Q: The target is excisionase from the Terrabacteria group, possibly a single domain of it: MSIFVNDTLLTREEAAAKLAVSTQRVSALCSNHLLTTYTFGSRKILISLDSVNRYKQQNSKSGRAYAPLLAFATLFMLSGCEVSWINRQQKYRIEEYLQSITPQELVNRSKNRAKTMEYWCRKSRLVGLSKHLILSAATGNMHSQFQLIKTDKIEGYVSSNNLEDLINEFHLKDKEDGVDSSIINVKLRVIEDYKVFDFIRQNVSSRITEETRATSTKSFMPIAVCAADLAESLDVRERQAGLSKLSELLTKYNLTK

The starting binder is a nanobody, numbered sequentially along its chain: QVQLQESGGGLVQAGGSLRLSCAASGGILSIAYMGWFRQAPGKEREFVAASRRLGPDTYYADSVRGRFTISRDNAKNTVYLEMNSLKPEDTAVYYCAALENAFLTVNVPGNYNFWGQGTQVTVSS

Predicted complex (target, then binder):
Amino acid sequence: MSIFVNDTLLTREEAAAKLAVSTQRVSALCSNHLLTTYTFGSRKILISLDSVNRYKQQNSKSGRAYAPLLAFATLFMLSGCEVSWINRQQKYRIEEYLQSITPQELVNRSKNRAKTMEYWCRKSRLVGLSKHLILSAATGNMHSQFQLIKTDKIEGYVSSNNLEDLINEFHLKDKEDGVDSSIINVKLRVIEDYKVFDFIRQNVSSRITEETRATSTKSFMPIAVCAADLAESLDVRERQAGLSKLSELLTKYNLTK
Amino acid sequence: QVQLQESGGGLVQAGGSLRLSCAASGGILSIAYMGWFRQAPGKEREFVAASRRLGPDTYYADSVRGRFTISRDNAKNTVYLEMNSLKPEDTAVYYCAALENAFLTVNVPGNYNFWGQGTQVTVSS
């Protein structure tokens, strides 16, 4: 009997690492048919990565999503950014958490960081609009860091205090204005609490000042925020790029700690 | 290309009031902040106040807080500086400036992309 596998196969140790459990626990999950296994030779057992991901997704529902400040703190710390709005105990707990989570768990735990709103904007206004946002992955040079095709679309963060002014100035239109989803080219991630936005803004401003002279005309979110934003996309390529980047960042983070 | 034109400067007695205006024209969609700087003879240019163009945010130097008020009229693409309780130390050339990045620090002159020609404010004792 030949076995054809369309999936990445893991050792028990690799599956245990991804699930943040002991190898004994992984063996129990295999024995209870909660993970898909393939047996090679007399004793080699390999585990379907797809089954590990499905199990983890199903069982990660018990985790409660972070409030916005902790969600951003976690993503900023994973990006290597200093985080000034949390205390030492919160920082320690986030450090522990980052040692044991999967990319999908991180996306799920950080999902309440902002509310997404989608719009159409005339192409001639997109450059101007970008100046008012902390930009995410769909914009600019971030495409190359994620190996994605450049588009004319803009995604970025804004305070709820500024949203109405942006809508009016740039004539943003949504589904209630009759805009079809196929022409949507703007995704605004709205931070409802201005104090949260102000902490994020100050951190982004400080980082820009340290990294570049004041000639930059665009501001970007840290890489893990951009990756989490992509991982929430309905586009499969964007979602996979975001999850892959988060996996890379988590691996790097844990090697240096 | 953004152009800035100041008006409203002049001579006033200490304790008096003056209102400066700055009208922006050109590619204004990219402007995130409009603000005011001033420069006295022999001194470096210093921040006075800034207003976010698309939102309520305002910023003031400590030396003018409570005496100066920045406001805007987006229909005219104009920012105003109302200066009350003027002191001789407020004597300077006042410059309007525009900043294209909403997330740079507003009190750093080097962050600003466009500058007006300046208007003289003189406060006599």

All structures and binding changes here are computed predictions, unconfirmed by measurement.

Binder Leu29 rests against target Glu169 and Phe170, while binder Met34 makes no lasting contact. Does Leu29Asp+Met34Ile weaken or strengthen the association?

A: It is predicted to do neither, so the starting design remains the parent. Asp29 gains a salt bridge to target Arg125 but sits near the like-charged Glu169, and these effects may cancel. Ile34 stays out of the interface.

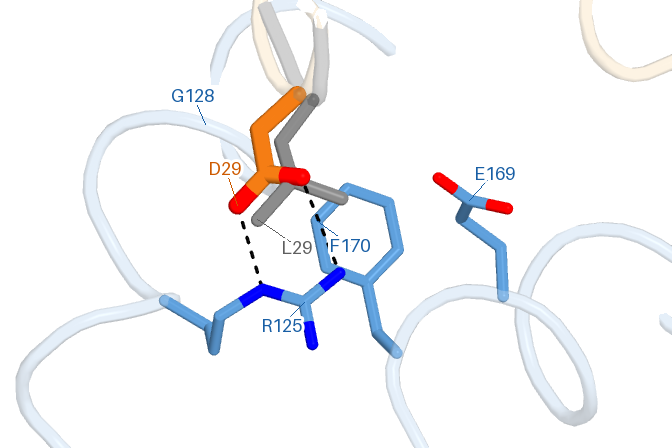
Leu29Asp, with the old side chain gray, the new one orange, and target residues including Arg125 and Glu169 blue. Each close-up shows one of several predicted models, with close polar atoms joined by dashes; the text goes by what most predictions agree on, which may be fewer bonds.

Q: Binder Ala32 grazes target His132, and binder Arg53 pairs with target Glu169. Is Leu29Ser+Ala32Asn+Arg53Lys a help, a hindrance, or neither?

A: A large predicted hindrance, leaving no reliable binding geometry. Losing leucine's hydrophobic surface and altering the salt bridge could both contribute.

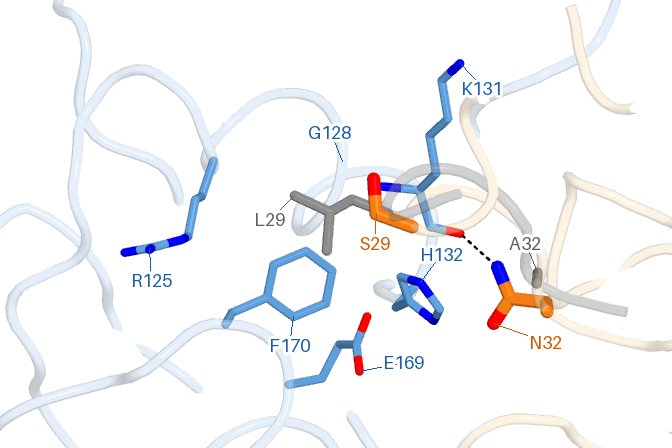
Leu29Ser+Ala32Asn near target His132, Glu169 and Phe170.

Q: Binder Glu100 skims target Lys131 and Thr217, while binder Phe103 nestles among target His132, Leu133, Ile134, Phe197 and Arg201. With Glu100Tyr+Phe103Tyr, is binding predicted to drop?

A: No, it's predicted to rise, and this variant becomes the parent. Tyr103 keeps those neighbours and hydrogen-bonds to the target's His132 backbone, while Tyr100 stays peripheral. That bond may help, but neither substitution is tested alone.

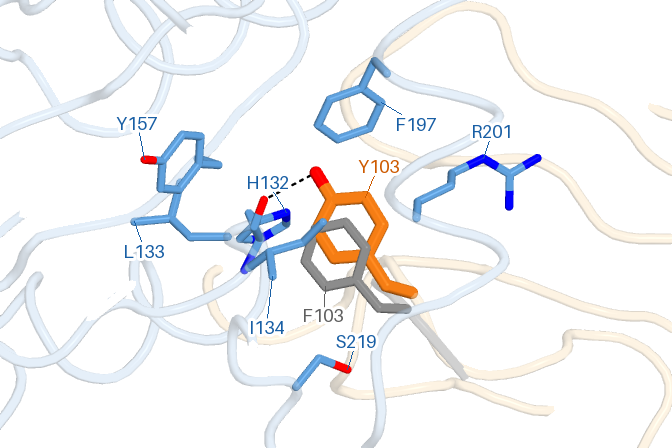
Phe103Tyr among target His132, Leu133, Ile134 and Phe197.

Q: Binder Ala102 touches target His132 and shares a backbone hydrogen bond with target Lys131. Does Ala102Leu weaken or strengthen binding?

A: It greatly weakens predicted binding. Leu102 reaches target Leu133 and Arg201, but the binder shifts, losing that bond and those from its Asn101 and Tyr103 to the target backbone. Leucine seems too bulky for this parent's arrangement.

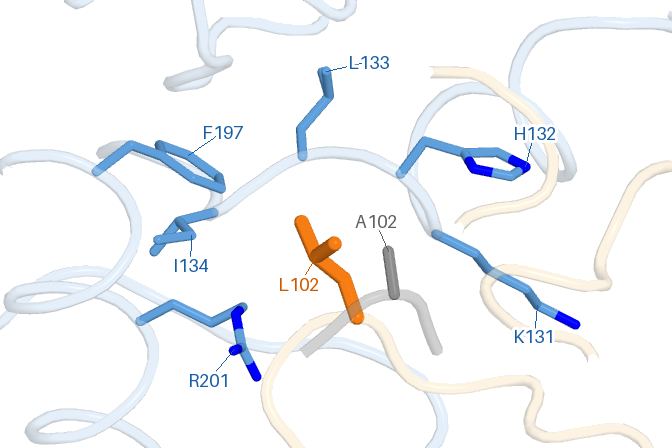
Ala102Leu beside target Lys131, His132, Leu133 and Arg201.

Q: Binder Ser30 lightly contacts target Gly128, Lys131 and His132. What is your verdict on Ser30His?

A: Neither help nor hindrance in the prediction, so the parent stays. His30 lies against target Val127, Gly128 and Lys131, but extra contact at this apparent rim seems to add little.

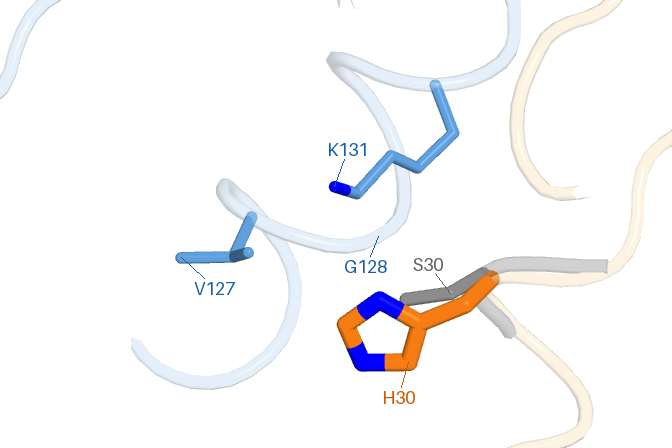
Ser30His beside target Val127, Gly128 and Lys131.

Q: The backbone of binder Gly55 hydrogen-bonds to target Asp165. Assuming Gly55Arg, is binding expected to fall?

A: Yes, it's expected to fall sharply, and the binder cannot be placed reliably. Although arginine could complement aspartate's charge, this loop probably needs glycine's small size or backbone flexibility.

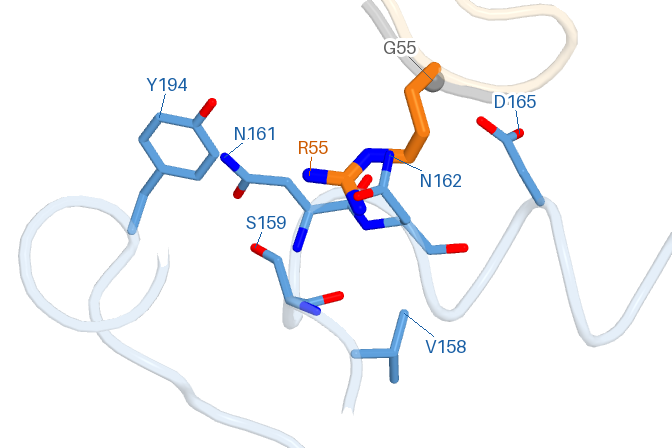
Gly55Arg overlaid on the parent's pose near target Asn161, Asn162 and Asp165.

Q: Binder Leu29 touches target Arg125, Glu169 and Phe170, binder Asp57 brushes target Tyr194, and binder Tyr103 bonds to target His132. Does Leu29His+Asp57Arg+Tyr103His loosen or tighten the association?

A: It loosens the modelled association greatly, with no trustworthy pose to inspect. Histidine may be too polar for two largely hydrophobic sites, though the charge reversal could also matter.

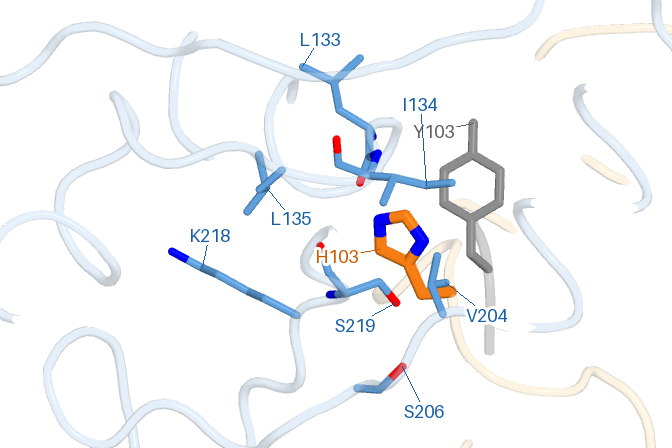
Tyr103His superimposed on the parent's pose near target Leu133, Ile134 and Val204.

Q: Binder Arg52 hydrogen-bonds to target Asn162, while binder Pro56 and Asp57 just reach target Asn161 and Tyr194, respectively. Does Arg52Tyr+Pro56His+Asp57Leu help or hinder?

A: It's a severe predicted hindrance, and no convincing complex emerges. Replacing a hydrogen-bonding arginine and a rigid proline may unsettle CDR2, the binder's second recognition loop.

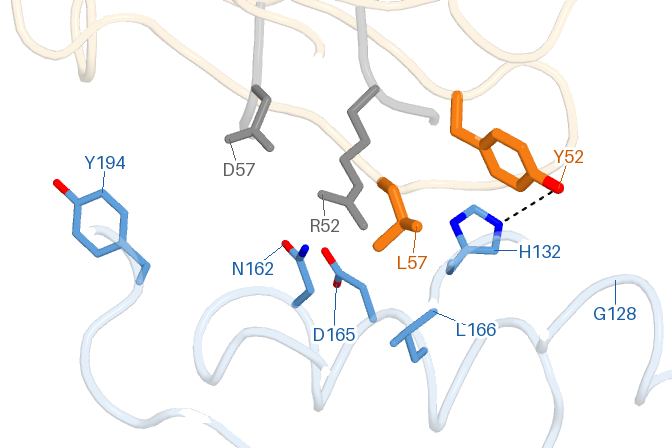
Arg52Tyr+Asp57Leu near target Asn162, Asp165 and Tyr194.

Q: Binder Ala32 makes only glancing contact with target Lys131 and His132. With Ala32Val, is binding predicted to drop?

A: No, it's predicted to rise, and Val32 joins the parent. It fits against both residues, plausibly filling a small gap. Binder Arg52 gains a hydrogen bond to the target's His132 backbone, while binder Tyr103 loses its own.

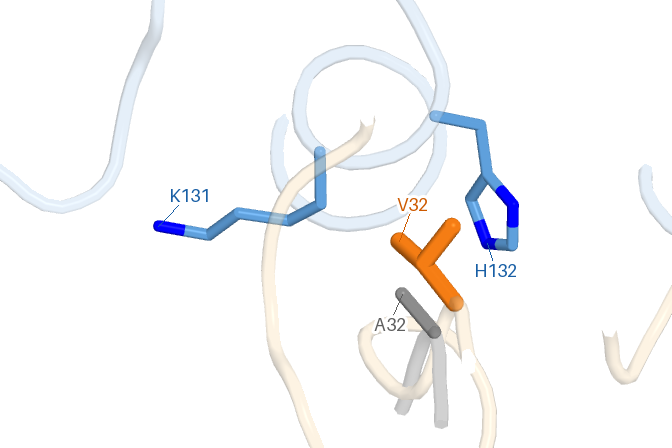
Ala32Val beside target Lys131 and His132.

Q: Binder Ser30 and Tyr100 both graze target Lys131. Does Ser30Arg+Tyr100Glu weaken or strengthen binding?

A: It weakens computed binding greatly, leaving the pose uncertain. Arg30 would bring bulk and positive charge near that lysine, a possible cause, but its effect cannot be separated from Glu100's.

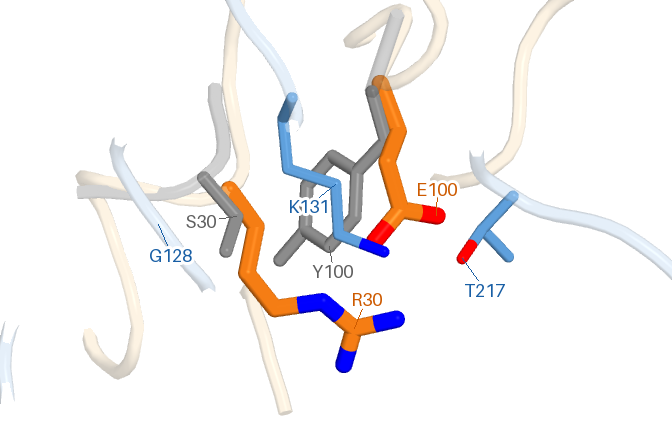
Ser30Arg+Tyr100Glu overlaid on the parent's pose near target Gly128, Lys131 and Thr217.

Q: Binder Ser30 and Ile31 skim target His132, and binder Gly55 still bonds to target Asp165. How do you judge Ser30Asp+Ile31Glu+Gly55Asp?

A: A major predicted hindrance, with no dependable placement. Asp55 would put negative charge beside the target's aspartate. Since arginine also fares badly there, losing glycine may itself be costly, though the other two acids could contribute.

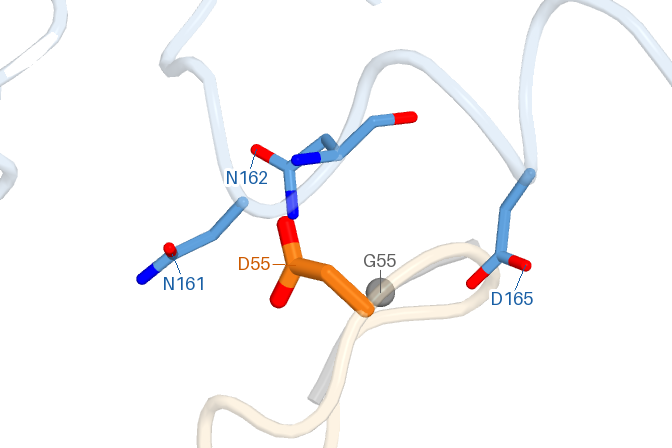
Gly55Asp superimposed on the parent's pose near target Asn161, Asn162 and Asp165.

Q: Binder Leu54 lies against target His132, Asp165 and Glu169, and binder Pro56 against target Asn161. Binder Gly110 has no stable contact. Would Leu54Lys+Pro56Ser+Gly110Trp lower predicted binding?

A: Yes, steeply, and the binder finds no clear position. Despite the nearby acids, lysine may replace leucine's hydrophobic fit poorly, and serine may slacken the loop.

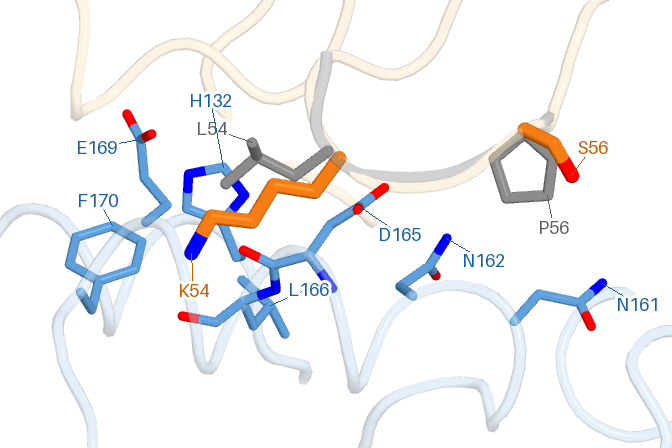
Leu54Lys+Pro56Ser overlaid on the parent's pose near target His132, Asn161, Asp165 and Glu169.

Q: Binder Tyr100 brushes target Lys131, whose backbone bonds to binder Ala102. Binder Tyr103 now sits by target Ile134, Val204 and Ile208, bonding to the target's Lys218 backbone. Does Tyr100Glu+Ala102Leu+Tyr103Phe weaken or strengthen the association?

A: It strengthens the predicted association and becomes the parent. Leu102 meets target Leu133 and Arg201, its backbone bonding to the latter. Phe103 keeps those hydrophobic neighbours and makes a backbone hydrogen bond to target Ser205, while Glu100 stays marginal. Ala102Leu alone is very harmful in an earlier parent, so leucine's value seems to depend on context, perhaps on binder Phe103 or Val32.

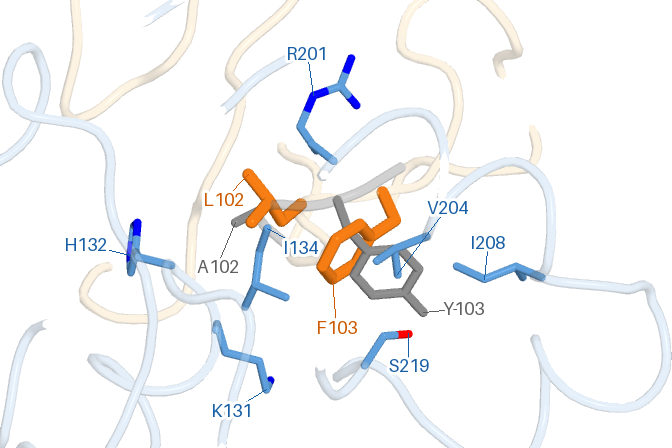
Ala102Leu+Tyr103Phe among target Ile134, Arg201, Val204 and Ile208.

Q: Binder Tyr33 just reaches target Arg201, binder Asp57 has no persistent partner, and binder Phe103 occupies that hydrophobic patch. Is Tyr33Phe+Asp57Ala+Phe103Tyr a help or a hindrance?

A: A predicted hindrance, so the parent stays. Contacts at 33 and 57 are unchanged, but Tyr103 retains only target Ile208 and loses the Ser205 bond. Its hydroxyl may fit poorly beside binder Leu102, although tyrosine belongs to an improved variant with Ala102.

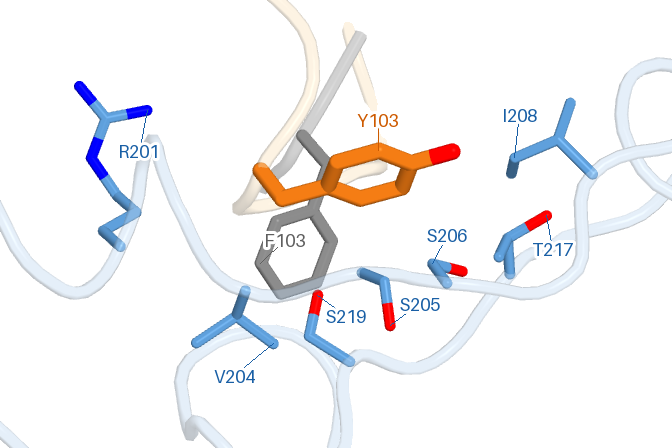
Phe103Tyr near target Arg201, Val204, Ser205 and Ile208.

Q: Binder Ser30 still only skirts target Gly128, Lys131 and His132. Assuming Ser30Thr, is binding predicted to drop?

A: No, it's predicted to stay level, and the parent is kept. Thr30 leans on target Lys131, but as with histidine, closer contact brings no evident benefit.

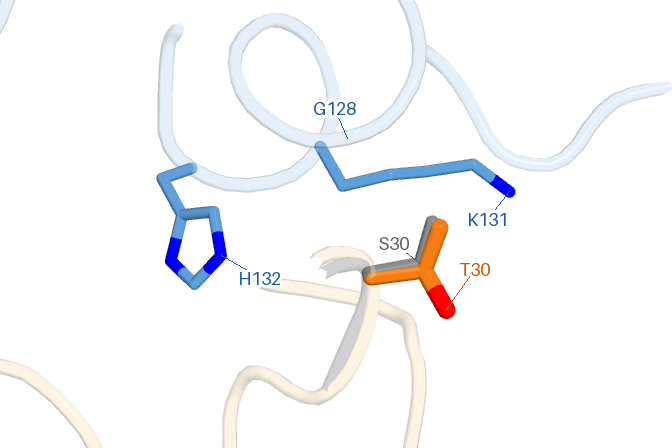
Ser30Thr beside target Gly128, Lys131 and His132.

Q: Binder Tyr33 grazes target Arg201, binder Leu54 nestles among target His132, Leu166 and Phe170, and binder Leu102 meets target Leu133 and Arg201. Does Tyr33Arg+Leu54Ala+Leu102Val weaken or strengthen binding?

A: It greatly weakens predicted binding, with no credible pose. Shortening both leucines probably removes useful packing, and Arg33 may repel the target's arginine.

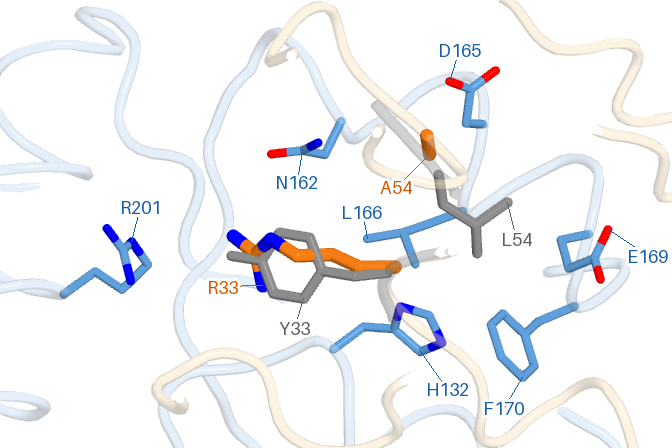
Tyr33Arg+Leu54Ala superimposed on the parent's pose near target His132, Leu166, Phe170 and Arg201.

Q: Which design is best overall?

A: The parent produced by Tyr100Glu+Ala102Leu+Tyr103Phe, predicted to bind far better than the start. With positions 100 and 103 restored, its net change is Ala32Val+Ala102Leu.

Its sequence is: QVQLQESGGGLVQAGGSLRLSCAASGGILSIVYMGWFRQAPGKEREFVAASRRLGPDTYYADSVRGRFTISRDNAKNTVYLEMNSLKPEDTAVYYCAALENLFLTVNVPGNYNFWGQGTQVTVSS

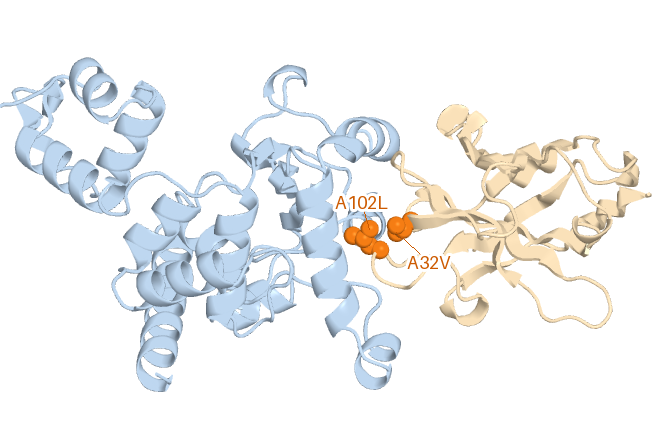
The final complex, with the target pale blue, the binder pale orange, and the Ala32Val+Ala102Leu side chains as orange spheres.

Q: What does this target want from a binder?

A: The predictions favor hydrophobic side chains on two patches. On one, binder Leu29 and Leu54 cover target His132, Glu169 and Phe170, with a compact valine at binder position 32 against target Lys131 and His132. On the other, binder Leu102 and Phe103, best considered together, engage target Leu133, Ile134, Arg201, Val204 and Ile208. Polar links complete the interface: binder Arg53 pairs with target Glu169, while binder Arg72 and the Gly55 backbone hold target Asp165.

They argue against replacing binder Gly55 or enlarging position 102 without regard to its neighbours. Shrinking or charging Leu54 and putting charge at position 30 also look unfavorable, though that evidence comes only from combined substitutions.